Antibody variants against the sulfurtransferase TusA

The target is the sulfurtransferase TusA from Bacillales: MNIDLQLDAKGLACPMPIVRTKKAIDTLEAGQILEVTVTDKGSLADIPAWANASKNTILSQEVNGEEITFTIQKG

The starting antibody Fv, with VH and VL each numbered sequentially: VH: EVQLVQSGAEVKKPGSSVKVSCKASGGTSDLLAVSWVRQAPGQGLEWMGVIYLFRGSTNYAQKFQGRVTITADESTSTAYMELSSLRSEDTAVYYCARLTPGELGKEYWGQGTLVTVSS VL: NFMLTQPHSVSESPGKTVTISCTRSSGSIGSNPVQWYQQRPGSAPTTVIYENNNRPSGVPDRFSGSIDSSSNSASLTISGLKTEDEADYYCQSYDSSTGTWVFGGGTKLTVL

Backbone model:
């Protein structure tokens, strides 16, 4: 999978992971892939809910220790 | 540019409730979160709570648990804060503040709503 | 469950540098983001620093933020002080255990 943009959002407090994710994905063209890494546990619910509401697709999410990595396709 | 316009000043009696509105207009239509902050006369800022618009979930400061309800109506781009069982110490200016991804780190604030609680 | 303590007031002359402290009573200041707000009389607050040391668009670079882990405090520094900087300043940080935010008590900056 080719990642078009990587975003490091570790250590951010709610709702800043969403803010950074939205800003990053708005720089992409439809179909391009954003990878986001966070440590805020609320993001497990928040990022998928935001993606669904904003018509962006979660391709995967992976939990590795305290880090959570999302792969999101721009819709 | 985003503008937040709040409902007008209110005078309330102890024991009643107040509901303040906060309407967003202009700029981006993407509302991620709306916070409510109050300031009693001559006092500092006090964080009350937040609503996250994409899920409608809320978090409230412990001091206001059980008395505050924050809601939103996405169709009108309006958030509401309702404070019940009002006391004289609830006299304050109530602000809404909105975070948008369009300008990272910058919150937009409403003009404030004075709520006066007197007998 | 923590408090953020700021000096009640600070003053300094135009052209000089002032530093406003914000000390966290429990939990690490460095593990949670700190924001700084400016409030002029009769106006709503505005953000001058977010996430410890970043400036929103339109905020002059003479405003800076820093964290001191040893004193468990954050600082707002304003260099090249101007009379328009006279305002109340509030720090704010996050309570990760409850998902809530806390303001400091505020500092009145006087520019003499």
């Amino acid at each position: 999978m080719n990642i078009d943009l990587q975003l490091d959002a570790k250590g951010l407090a709610c709702p800043m992971p969403i803010v950074r994710t939205k800003k990053a994905i708005d720089t992409l063209e439809a179909g391009q892939i954003l990878e986001v890494t966070v440590t805020d546990k609320g993001s497990l619910a928040d990022i998928p809910a935001w993606a669904n509401a904003s018509k962006n697709t979660i391709l995967s999410q992976e939990v590795n220790g305290e880090e959570i990595t999302f792969t999101i396709q721009k819709g | 540019e985003v503008q937040l316009v709040q409902s007008g000043a209110e005078v309330k009696k102890p024991g009643s409730s107040v509901k303040v509105s906060c309407k967003a207009s202009g700029g981006t239509s993407d509302l991620l979160a709306v916070s409510w902050v109050r300031q009693a006369p001559g006092q500092g800022l006090e964080w009350m709570g937040v609503i996250y618009l994409f899920r409608g979930s809320t978090n409230y400061a412990q001091k206001f648990q059980g008395r505050v309800t924050i809601t939103a109506d996405e169709s009108t781009s309006t958030a509401y804060m309702e404070l019940s069982s009002l006391r004289s110490e609830d006299t304050a200016v109530y602000y809404c503040a909105r975070l948008t991804p369009g300008e990272l780190g910058k919150e937009y604030w409403g003009q404030g709503t004075l709520v006066t609680v007197s007998s | 469950n923590f408090m953020l303590t700021q000096p009640h007031s600070v003053s300094e002359s135009p052209g000089k540098t002032v530093t406003i402290s914000c000390t966290r009573s429990s939990g690490s200041i460095g593990s949670n983001p700190v924001q700084w707000y400016q409030q002029r009389p009769g106006s709503a607050p505005t953000t001058v620093i977010y996430e410890n040391n970043n400036r929103p668009s339109g905020v002059p670079d003479r405003f800076s933020g820093s964290i001191d882990s040893s004193s468990n405090s954050a600082s707002l520094t304003i260099s090249g002080l101007k009379t328009e900087d006279e305002a109340d300043y509030y720090c704010q940080s996050y309570d990760s255990s409850t998902g809530t935010w806390v303001f400091g008590g505020g500092t009145k900056l006087t520019v003499l």

All structures and outcomes described here are computed predictions, and none is an experimental measurement.

What happens when the starting design, the first template, receives VH D30I/R55N in CDR-H1 and CDR-H2?

Prediction: Computed binding goes down. The mutations remove a negative charge from one loop and a positive charge from the other. Neither the template nor the variant can be placed reliably on the target, so no contact explains the decline.

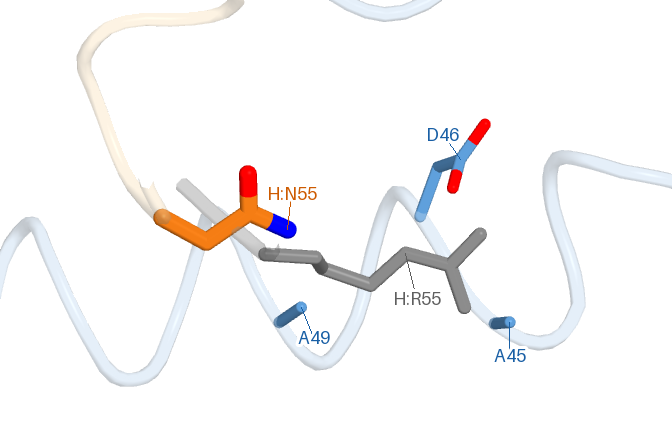
VH R55N is shown near target A45, D46 and A49, with the old side chain in gray, the new one in orange and target residues in blue. Only one of the repeated predictions is pictured each time, with dashes for its possible hydrogen bonds; only those that persist from model to model count as bonds in the text.

How does the design fare with VH L99R in CDR-H3 and VL Y50W in the framework?

Prediction: This pair is predicted to be harmful, and the template stays. A hydrophobic side chain becomes charged and an aromatic one grows, but the binding mode remains uncertain and the cause is unclear.

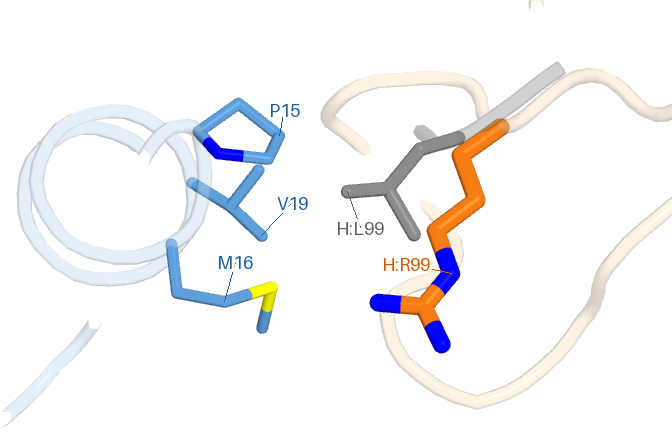
VH L99R is shown with target P15, M16 and V19.

What follows from VH F54G in CDR-H2 together with VL E51D in CDR-L2?

Prediction: Computed binding stays about the same, and neither mutation is kept. One removes a ring and the other shortens an acidic side chain. With no dependable placement before or after, this says little about what either position needs in a formed interface.

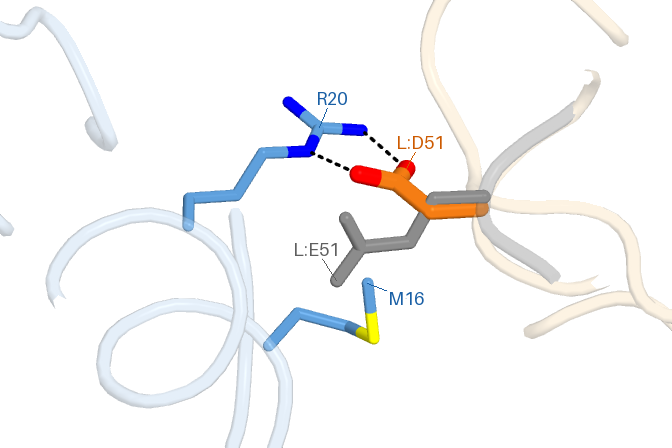
VL E51D appears beside target M16 and R20, with the old binder laid onto the new pose.

What is the effect of VH L32M in CDR-H1 with VL E51K?

Prediction: Computed binding goes down, so the starting design remains the template. Methionine is a more flexible hydrophobic residue than leucine, while lysine reverses the charge at VL 51. The complex is still too uncertain to tie the loss to a contact.

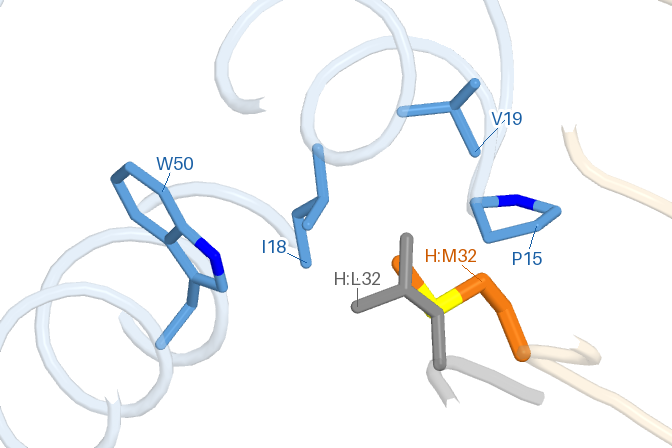
VH L32M is shown with target P15, I18, V19 and W50.

What do VH L104I in CDR-H3 and VL G99R in CDR-L3 do?

Prediction: Computed binding goes up, and this variant becomes the template. The antibody now takes a defined position on the target. VL R99 lies against target C14 and G42 and forms salt bridges with target D40 and D46, whereas VH I104 makes no consistent contact. Arginine offers reach and a positive charge that glycine lacks, making it the likelier contributor at this acidic patch, although the mutations are not tested separately.

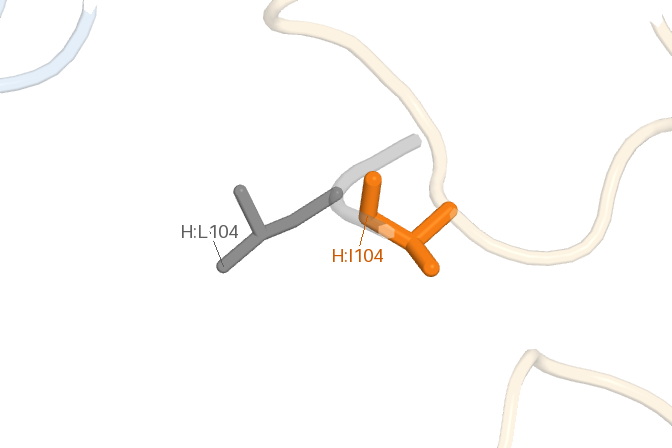
VH L104I is shown with the old binder laid onto the new pose and no target residue near enough to draw.

How does this template respond to VL S31R/R99K, in CDR-L1 and CDR-L3?

Prediction: The pair is predicted to be harmless, but brings no gain and is not kept. VL S31 only grazes target G11, and its replacement finds no steady partner. VL K99 still touches target C14 but lacks the arginine's salt bridges. The antibody shifts, bringing VH L32 against target I18, while VL P33 leaves target A13, VL E51 leaves target L12 and VL Y94 loses its hydrogen bond to target D40. The contacts do not explain why these losses cost so little.

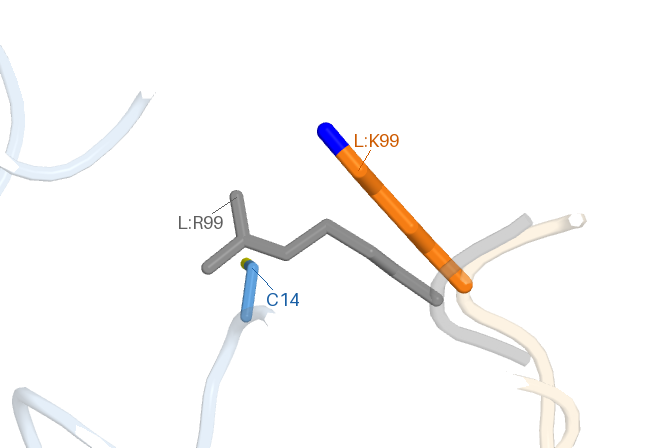
VL R99K appears beside target C14, with the old binder laid onto the new pose.

What if VH F54R is combined with VL N32D in CDR-L1?

Prediction: Computed binding goes down sharply, and the antibody no longer has a reliable position. In the template, VH F54 rests on target I18, while VL N32 just brushes target G11. Replacing a ring with a charge beside a hydrophobic helix residue is a plausible cause, though the new aspartate may contribute.

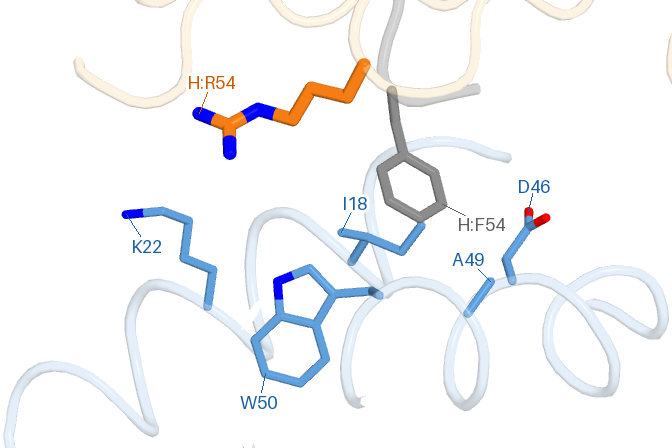
VH F54R is shown with target I18, K22, D46, A49 and W50, with the variant laid onto the template's pose.

What comes of VL P33F/R99Y, which puts aromatic rings in CDR-L1 and CDR-L3?

Prediction: This is predicted to be very harmful, with no clear binding mode left. In the template, VL P33 sits against target A13, where phenylalanine may be too bulky. Tyrosine at VL 99 cannot reproduce the salt bridges to target D40 and D46. Either change could unsettle the light chain's hold.

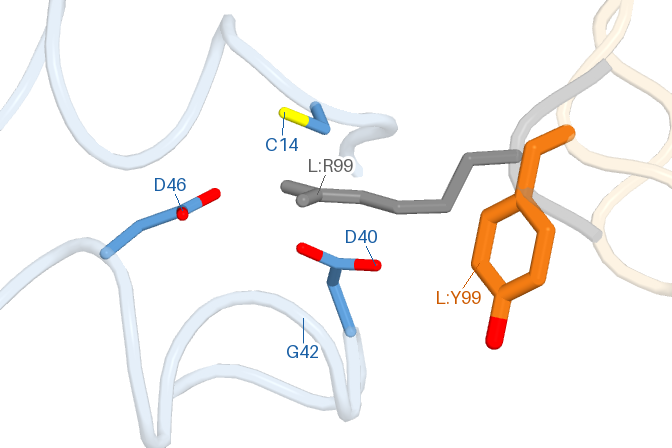
VL R99Y is shown with target C14, D40, G42 and D46.

How do VH R55W and the CDR-L3 mutation VL S96H affect the design?

Prediction: Computed binding is essentially unchanged, and the template stays. VH R55 forms a salt bridge with target D46 and touches target A49, whereas tryptophan lies against target I18 and D46. VL H96 makes fuller contact with target D40 than serine does. The added packing may offset the lost charge pair.

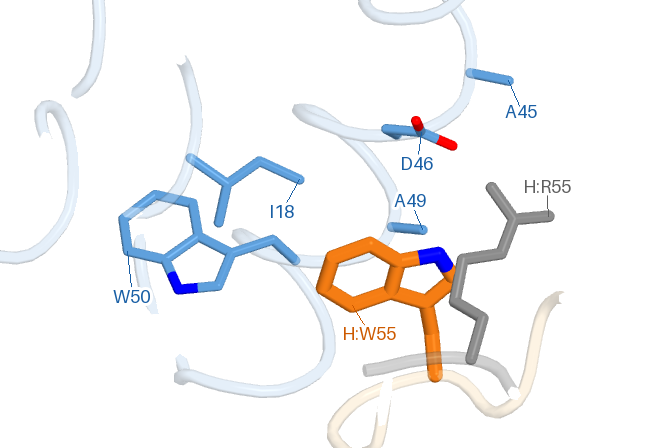
VH R55W is shown among target I18, A45, D46, A49 and W50.

What happens with VH R55K and VL P33D?

Prediction: Computed binding goes down, and the placement becomes uncertain. Lysine retains the positive charge that VH R55 presents to target D46, though with different geometry. Aspartate puts a charge where VL P33 meets the nonpolar target A13. That looks the more disruptive change, but the pair cannot establish it.

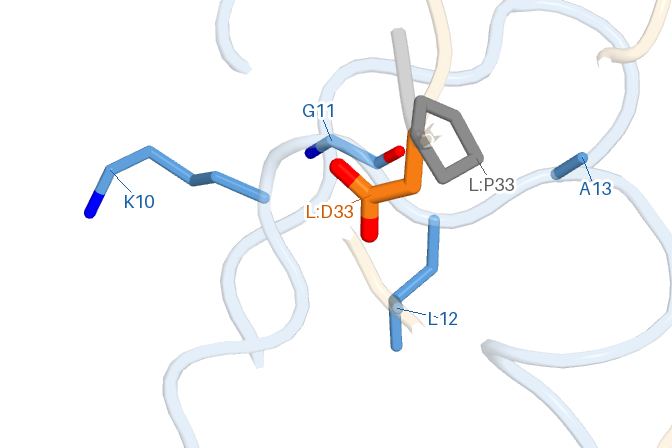
VL P33D is shown beside target K10, G11, L12 and A13.

Where does VL E51L/R99N leave the design?

Prediction: The combination is predicted to be strongly harmful. In the template, VL E51 touches target L12 and pairs with target R20, while VL R99 pairs with target D40 and D46. Neutral replacements cannot form these salt bridges, which may be why the variant has no settled position.

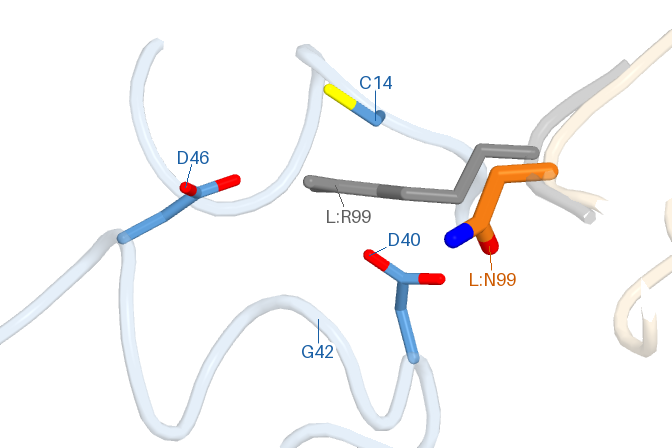
VL R99N appears with target C14, D40, G42 and D46, with the variant laid onto the template's pose.

What is the result of VL N32H/E51W?

Prediction: Computed binding goes down by a large margin, and no trustworthy arrangement remains. VL N32 has only a glancing contact with target G11 to lose, though histidine could crowd that loop. Tryptophan at VL 51 removes the charge facing target R20 and adds bulk near target L12, either of which could matter.

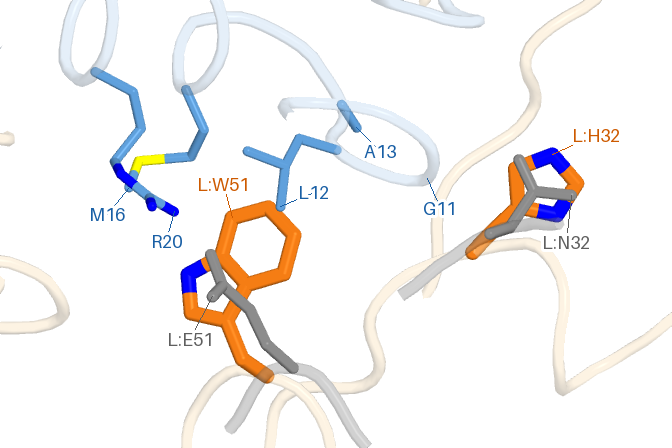
VL N32H/E51W is shown with target G11, L12, A13, M16 and R20.

What does VH F54L/P101V, in CDR-H2 and CDR-H3, change?

Prediction: Computed binding holds about level, and the variant is not carried forward. VH L54 contacts target W50, where phenylalanine contacts target I18. VH P101 only skims target V19, while valine makes a backbone hydrogen bond with target K23. Both replacements remain nonpolar, which may help the interface accommodate them.

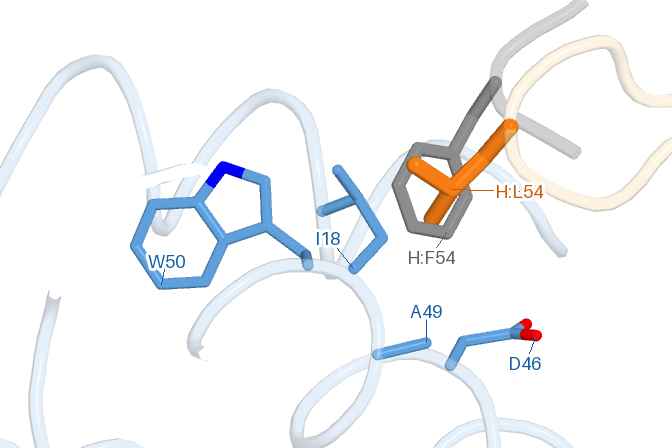
VH F54L is shown with target I18, D46, A49 and W50.

How does VH Y52L/G102D, in the same two loops, compare with the template?

Prediction: Computed binding goes up substantially, making this the new template. VH Y52 lies against target C14 and P15, and the smaller leucine keeps only the C14 contact. VH G102 has no regular partner, but aspartate there makes a backbone hydrogen bond with target K23. VH L32 also gains contact with target K22, and VH P101 with target K22 and K23.

A smaller residue at VH 52 may let the loops settle against this helix, and an acid may suit its lysines. The share due to each mutation is unknown.

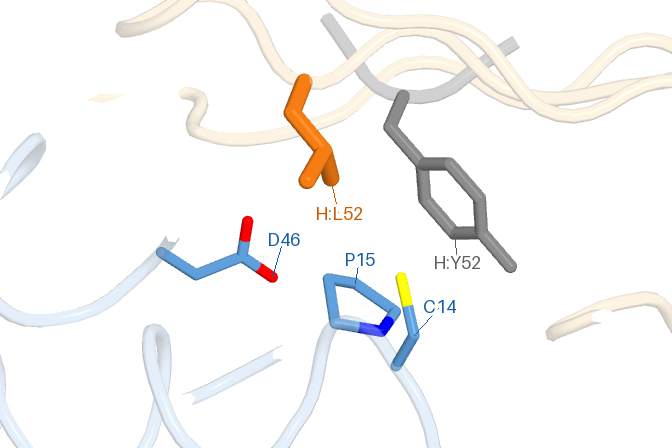
VH Y52L is shown with target C14, P15 and D46.

What happens when this template takes VH F54Y/L99N?

Prediction: The pair is predicted to be helpful, and both mutations enter the template. VH F54 by now contacts target I18, D46, A49 and W50. Tyrosine keeps all but the A49 contact and adds a hydrogen bond to target D46, suggesting that a ring with a polar tip suits this mixed surface. VH N99 retains leucine's contact with target M16 but loses target P15, and the bond from VH D102 to target K23 disappears. The tyrosine's hydrogen bond is a plausible source of the gain, though its effect is not isolated.

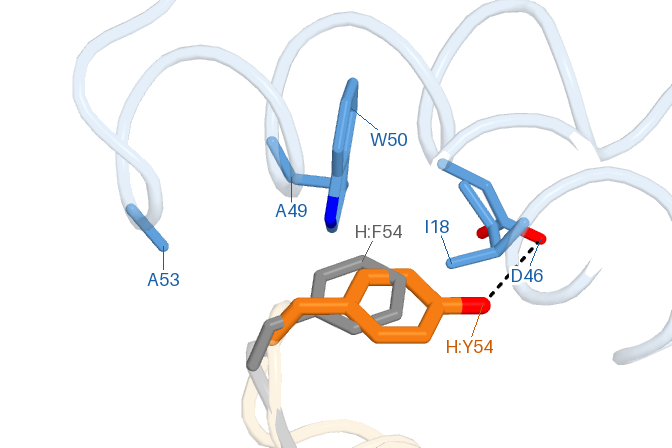
VH F54Y is shown among target I18, D46, A49, W50 and A53.

What is the effect of VH P101W with VL Y94N in CDR-L3?

Prediction: Computed binding goes down steeply. VL Y94 lies against target A13, C14 and D40, hydrogen bonding to D40 and the C14 backbone. Asparagine keeps only the A13 contact and bonds to the backbone of target G11 instead. VH W101 meets target I18, K22 and W50 in place of proline's V19, K22 and K23.

Elsewhere, VH D30 and L32 leave target K22, and VH Y54 loses its hydrogen bond to target D46. New VH contacts around target C14 and P15 apparently do not compensate.

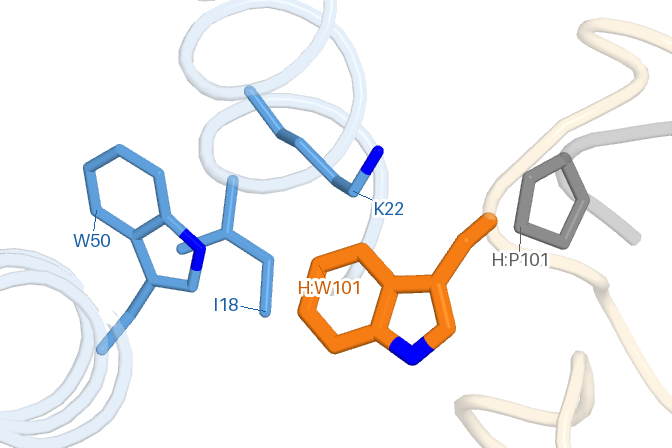
VH P101W appears with target I18, K22 and W50, with the old binder laid onto the new pose.

And what about VH P101G with VL Y94D?

Prediction: This pair is also predicted to be very harmful. Glycine scarcely reaches target V19 and K23, where proline fits closely. VL D94 touches target A13 and bonds to its backbone, but loses target C14 and D40, and the latter may repel it. VH Y54 parts from target D46, VH N99 moves from target M16 to V19, and VH L52 gains target P15 and D46. Both variants at these positions replace the proline and tyrosine together, so their individual importance remains unresolved.

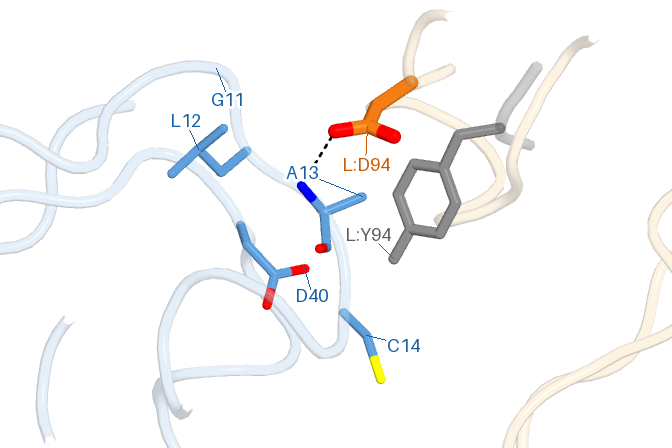
VL Y94D is shown with target G11, L12, A13, C14 and D40.

How does the template respond to VH N59L in CDR-H2 with VL R99K?

Prediction: Computed binding goes down greatly. Leucine turns a marginal contact with target C14 into a closer one, but VL K99 holds none of the arginine's contacts, including the salt bridges to target D40 and D46. VL Y94 also loses its packing and hydrogen bond with target C14, and VH I104 leaves target M16. Lysine is tolerated in the earlier VL S31R/R99K variant, so its cost may depend on the template, or VH N59L may be responsible for the disruption.

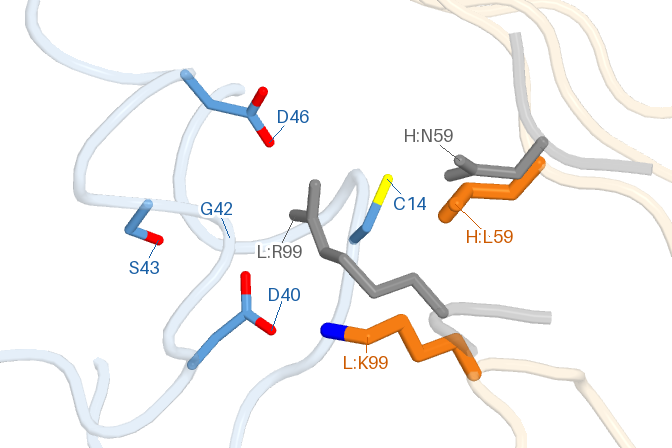
VL R99K and VH N59L are shown with target C14, D40, G42, S43 and D46.

The best design overall carries VH Y52L/F54Y/L99N/G102D/L104I and VL G99R. Its computed binding is far above that of the start, and its interface is predicted with confidence.

Its sequence is: VH: EVQLVQSGAEVKKPGSSVKVSCKASGGTSDLLAVSWVRQAPGQGLEWMGVILLYRGSTNYAQKFQGRVTITADESTSTAYMELSSLRSEDTAVYYCARNTPDEIGKEYWGQGTLVTVSS VL: NFMLTQPHSVSESPGKTVTISCTRSSGSIGSNPVQWYQQRPGSAPTTVIYENNNRPSGVPDRFSGSIDSSSNSASLTISGLKTEDEADYYCQSYDSSTRTWVFGGGTKLTVL

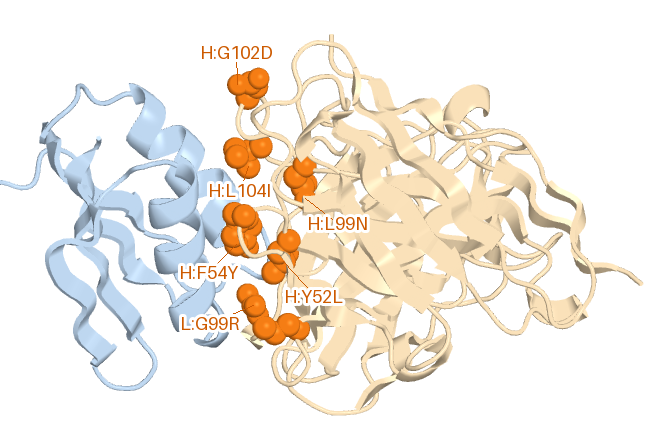
The whole final complex is shown with the target in pale blue, the binder in pale orange and side chains that differ from the start as orange spheres.

Against TusA, the predictions favor matching charges around a closely packed, largely nonpolar center. Arginine at VL 99 pairs with target D40 and D46, and glutamate at VL 51 pairs with target R20. VH R55 also pairs with target D46, although tryptophan is tolerated there in one variant. Along the target loop from A13 to P15, the favored arrangement combines compact nonpolar residues, VL P33, VH A33 and VH L52, with the aromatic VL Y94 and VL W101, which hydrogen bond to the backbone of target C14.

On the target helices, the predictions favor tyrosine at VH 54, resting on target I18 and W50 while bonding to target D46. Nonpolar VH L32, P101 and I104 cover the stretch from target M16 to K23, joined by polar VH D30 and N99, with an acid at VH 102. Mutations to avoid, each judged only as part of a pair, are neutral replacements for VL R99 or E51, a bulky or acidic residue at VL 33, arginine at VH 54, small polar replacements for VL Y94, and glycine or tryptophan at VH 101.